The starting design was a 78-residue minibinder that laid its first strand along a strand of the target, the regulatory protein AsnC from Alphaproteobacteria. All structures and effects described here were predicted by computation and judged at the interface, not measured.

Target sequence: MDDLDLRLISLLRHDGRRSVSELAGDLKVSRATVRSRMEKLVDTGEILGFTAVLRDDWRDLPIRAVTLVVVDGHNTEPVIRSLSAMTEVRAIHSTNGKWDLVLDVATRDLAAFDDALNRIRLIEGITGTETSLLLTTRKGPAVSASEFKDVLG

Starting binder: SPYGEALYDSWEKGKGWLRISASFDENNYVVKHKVEMKVKNKEVKKKLEELAKQMKEGMSKEELKKIMDEMAEAFRSQ

Binder residues L7, D9, W11 and K13 made backbone hydrogen bonds to target residues L133, T131, T129 and T127, respectively. The binder's D9 formed a salt bridge with target R121, R19 with D114, and R76 with E130. Each candidate was built on the template, meaning the best design so far, and compared with it. Substitutions always refer to the binder.

The first candidate combined S10Q and R76Q and was predicted to impair binding. Q10, in the first strand, leaned against target E130, while Q76, in the second helix, traded the salt bridge for hydrogen bonds to target K98 and E130. These contacts did not reveal which substitution was costly.

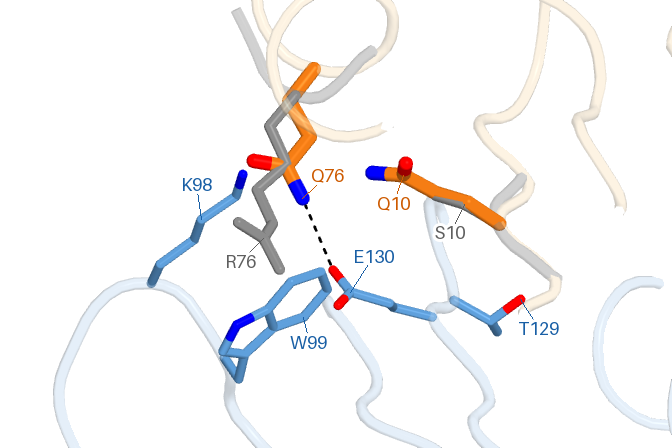
R76Q and S10Q near target K98, W99, T129 and E130, with old side chains in gray, new ones in orange and target residues in blue. Throughout, dashed lines are the polar contacts of just the one model drawn; the discussion ignores those that don't recur across predictions.

With R19T and K61M, the modelled interaction got weaker. The short threonine in the second strand gave up the salt bridge to target D114, and M61 in the second helix lost a faint contact with target L135. Neither found a new partner.

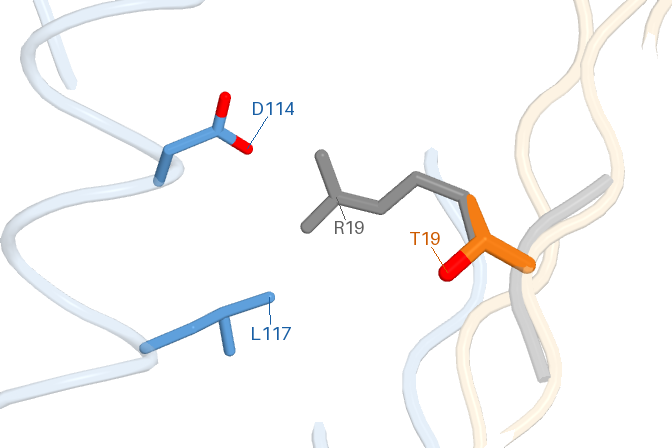
R19T beside target D114 and L117.

Y3K left predicted affinity essentially unchanged and was not kept. Neither side chain made lasting contact with the target from this early part of the first strand.

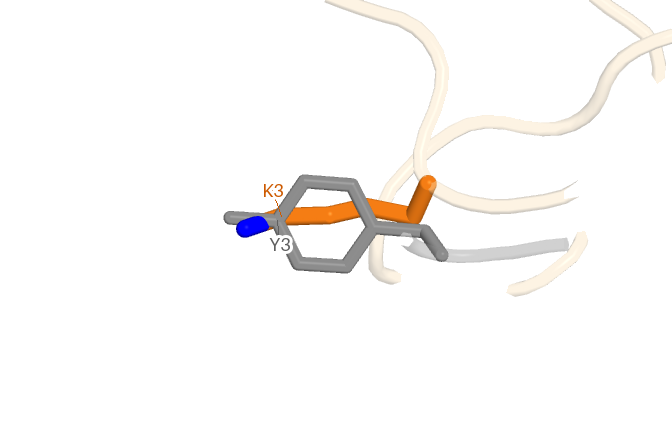
Y3K, with no target residue close enough to be drawn.

D9V with K61Y was expected to reduce affinity. Valine preserved the backbone bond to target T131 and the contact with L117, but could not pair with the charge of R121. Y61 settled against target L135, which perhaps did not make up for the missing salt bridge.

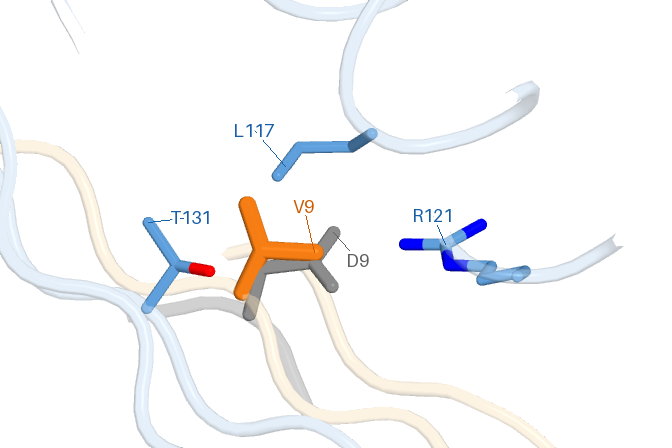
D9V among target L117, R121 and T131.

For E5Y and Y8R, both in the first strand, the predicted effect was positive. E5 had only grazed the target, whereas Y5 lay against its hydrophobic L133, F148 and L152. R8 replaced a hydrogen bond to target E130 with a salt bridge and also bonded to S132. Either could have helped, and the pair entered the template.

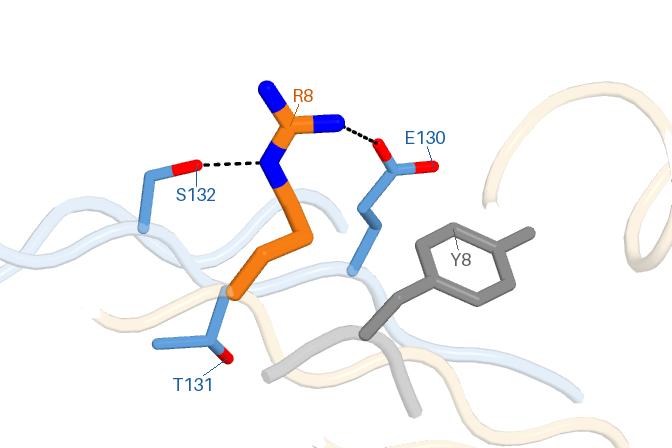
Y8R beside target E130, T131 and S132.

S10G made no appreciable difference to predicted binding, so serine stayed. Both residues merely brushed target T129 and E130, suggesting that this side chain contributed little here.

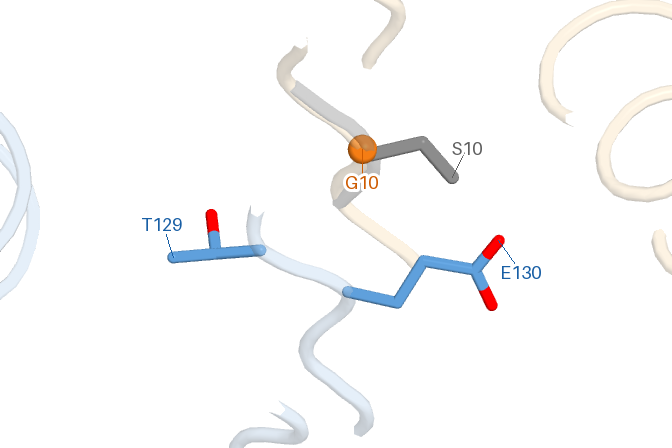
S10G near target T129 and E130.

D9Y together with W11E was predicted to impair binding severely. Y9 lost target L117 and the salt bridge to R121. E11 took over that bridge but surrendered the tryptophan's broad contact with target I126 through T129. The binder shifted, and R8 lost its bridge to target E130. New backbone bonds to target L135 and T137 apparently could not compensate.

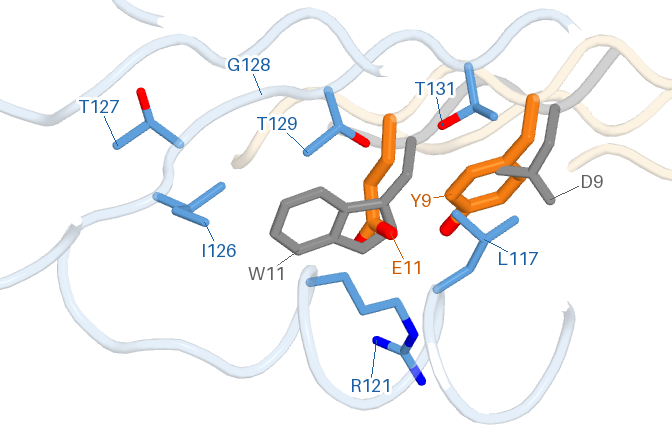
W11E and D9Y against target L117, R121, I126 through T129, and T131.

The next candidate, W11F with A72D, was expected to reduce affinity. The smaller ring no longer reached target I126 or T127, and D72 in the second helix put a negative charge near target E130. R8 also lost its bonds to target E130 and S132, so both reduced coverage and repulsion were plausible causes.

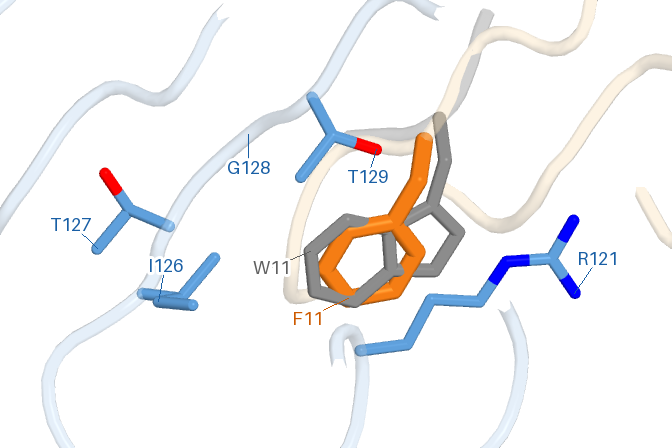
W11F beside target R121 and I126 through T129.

Y5E with R8F had a roughly neutral predicted effect, and the template stood. E5 let go of the target's hydrophobic patch, while F8 rested on target E130 without the arginine's polar bonds. The contacts did not explain this tolerance, but it showed that Y5 and R8 were not the only workable pairing.

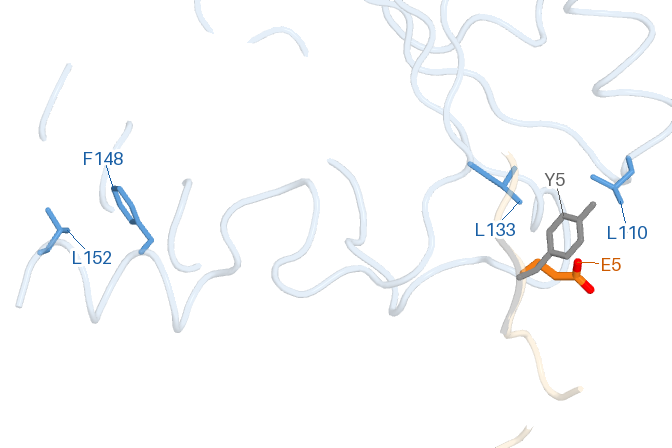
Y5E near target L110, L133, F148 and L152.

When A6Y was combined with W11Y, the modelled interaction weakened. Y6 gained firmer contact with target L135, but Y11 covered only target R121 and G128, and R8 lost its hydrogen bond to target S132. As with phenylalanine, a single ring seemed a poor replacement for tryptophan's larger surface.

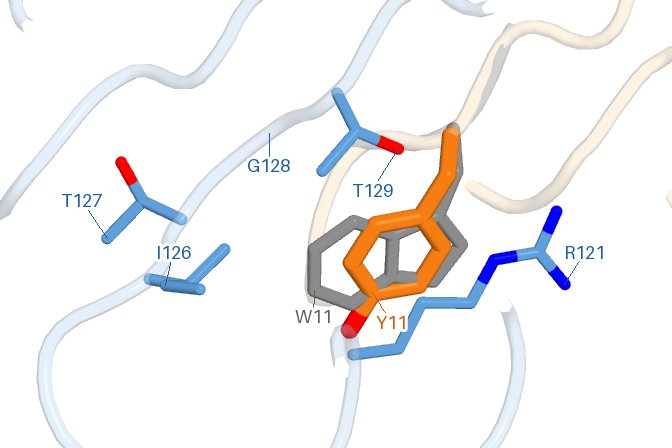
W11Y beside target R121 and I126 through T129.

A72V was predicted neither to improve nor to impair binding and was set aside. Like alanine, the uncharged valine only skimmed target E130.

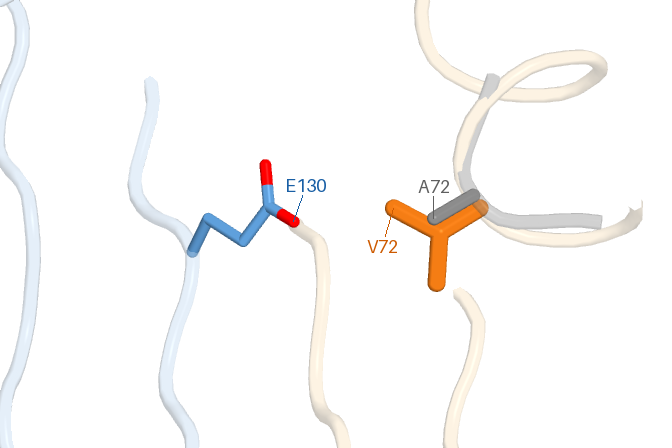
A72V near target E130.

For Y5K, the predicted effect was strongly negative. Lysine touched target L110 in place of L133, F148 and L152, the binder moved, and W11 lost its side-chain contact with target T129. Since glutamate had been tolerated here alongside F8, losing the ring was probably not the whole explanation. A long, positive side chain may have been especially ill suited to this spot.

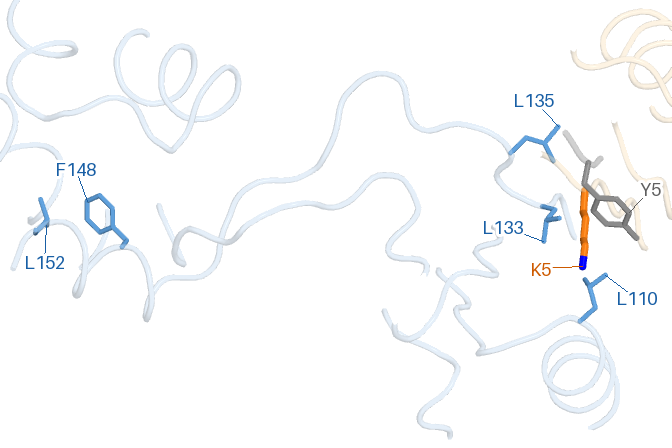
Y5K among target L110, L133, L135, F148 and L152.

L7V with R19Q left expected affinity about level and was not adopted. V7 kept target L133 but lost F113, and Q19 made only slight contact with target D114. The binder shifted, adding hydrogen bonds from Y3 to target T137 and from S10 to E130, which may have offset the losses. The R19 salt bridge was thus dispensable in this setting.

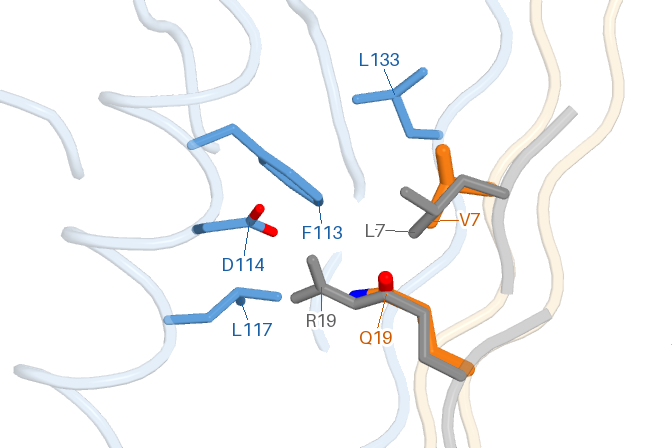
L7V and R19Q near target F113, D114, L117 and L133.

R76N was expected to enhance affinity. Instead of a salt bridge to target E130, asparagine made a hydrogen bond to it, a backbone hydrogen bond involving target K98, and a contact with W99. R8 also nestled against target S132, and S10 bonded to E130. A compact amide apparently suited this site better than arginine, and N76 joined the template.

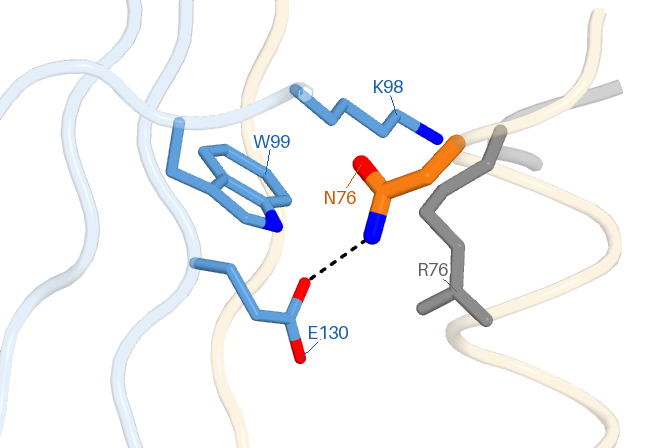
R76N beside target K98, W99 and E130.

K13Y with K65N was predicted to impair binding. In the loop after the first strand, Y13 retained the lysine's contact and backbone bond with target T127, while helical position 65 stayed clear of the target. The contacts offered no explanation.

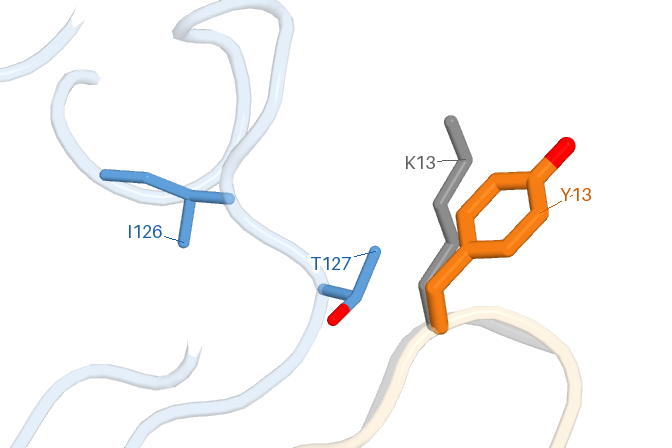
K13Y near target I126 and T127.

L7K and R8A gave a weaker modelled interaction. K7 still lay against target F113 and L133 and gained a salt bridge to D114, but R19 lost its own bridge to that residue as the binder shifted. A8 was too short to bond with target E130 or S132. The likely result was one bridge merely relocated and another forfeited.

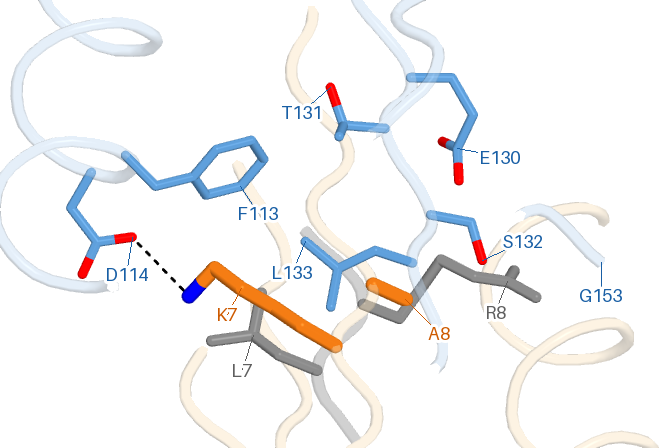
L7K and R8A near target F113, D114 and E130 through L133.

P2V with M55I was predicted to improve binding, and both were carried forward. These loop positions had no persistent target contact before or after, so any benefit was presumably indirect, perhaps through the binder's own conformation.

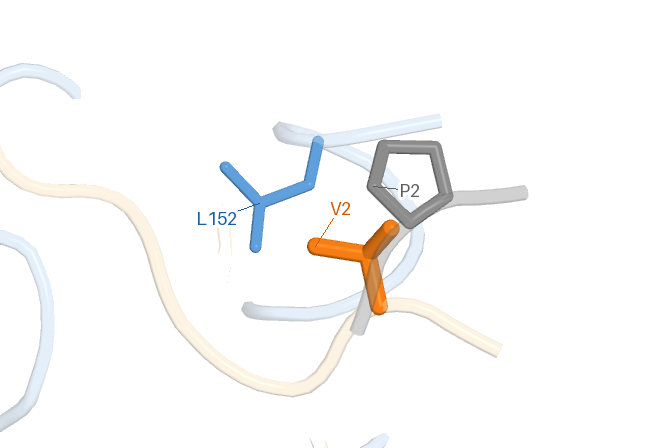
P2V near target L152.

Y3D with S10Y was expected to reduce affinity sharply. D3 lost a light touch on target T136, and Y10 pressed against target E130 where serine had made a hydrogen bond. The binder moved, and R8 lost its bonds to target E130 and S132. Crowding by tyrosine was a plausible cause, though the aspartate could also have contributed.

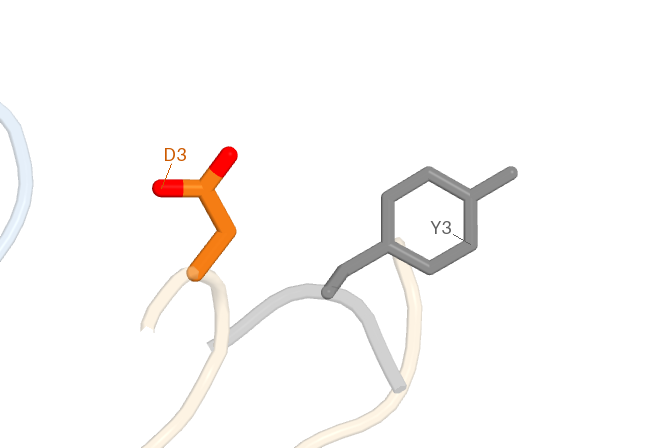
Y3D, with the old binder laid onto the new pose and no target residue close enough to be drawn.

The best design overall carried P2V, E5Y, Y8R, M55I and R76N. Its modelled interaction was far stronger than that of the starting design, and its interface was predicted with confidence.

Final binder: SVYGYALRDSWEKGKGWLRISASFDENNYVVKHKVEMKVKNKEVKKKLEELAKQIKEGMSKEELKKIMDEMAEAFNSQ

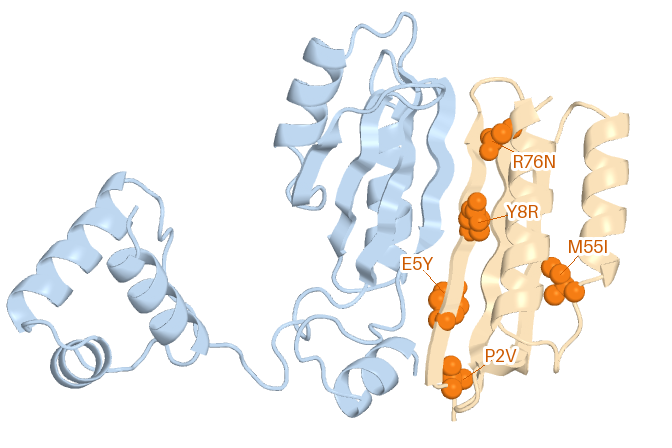
The final complex, with the target in pale blue, the binder in pale orange and side chains that differ from the start as orange spheres.

For this target, the predictions favored a binder strand paired with the backbone from T127 to L133. Along it, they favored tryptophan at position 11 to cover target R121 and I126 through T129, and aspartate at 9 to pair with R121, although these positions were only ever changed alongside others. Binder Y5 and L7 covered the hydrophobic target residues L110, F113 and L133 in the final design. Target E130 was well served by arginine at 8, a small residue at 10 and asparagine at 76, which also reached K98 and W99. Binder K13 held target T127 and R19 paired with D114, though alternatives at 5, 7, 8 and 19 were tolerated in particular pairs.

The clearest thing to avoid was lysine at binder position 5. With less certainty, because they came in pairs, the predictions also disfavored smaller side chains at 11, loss of the acid at 9, larger residues at 10 and a negative charge at 72 beside target E130.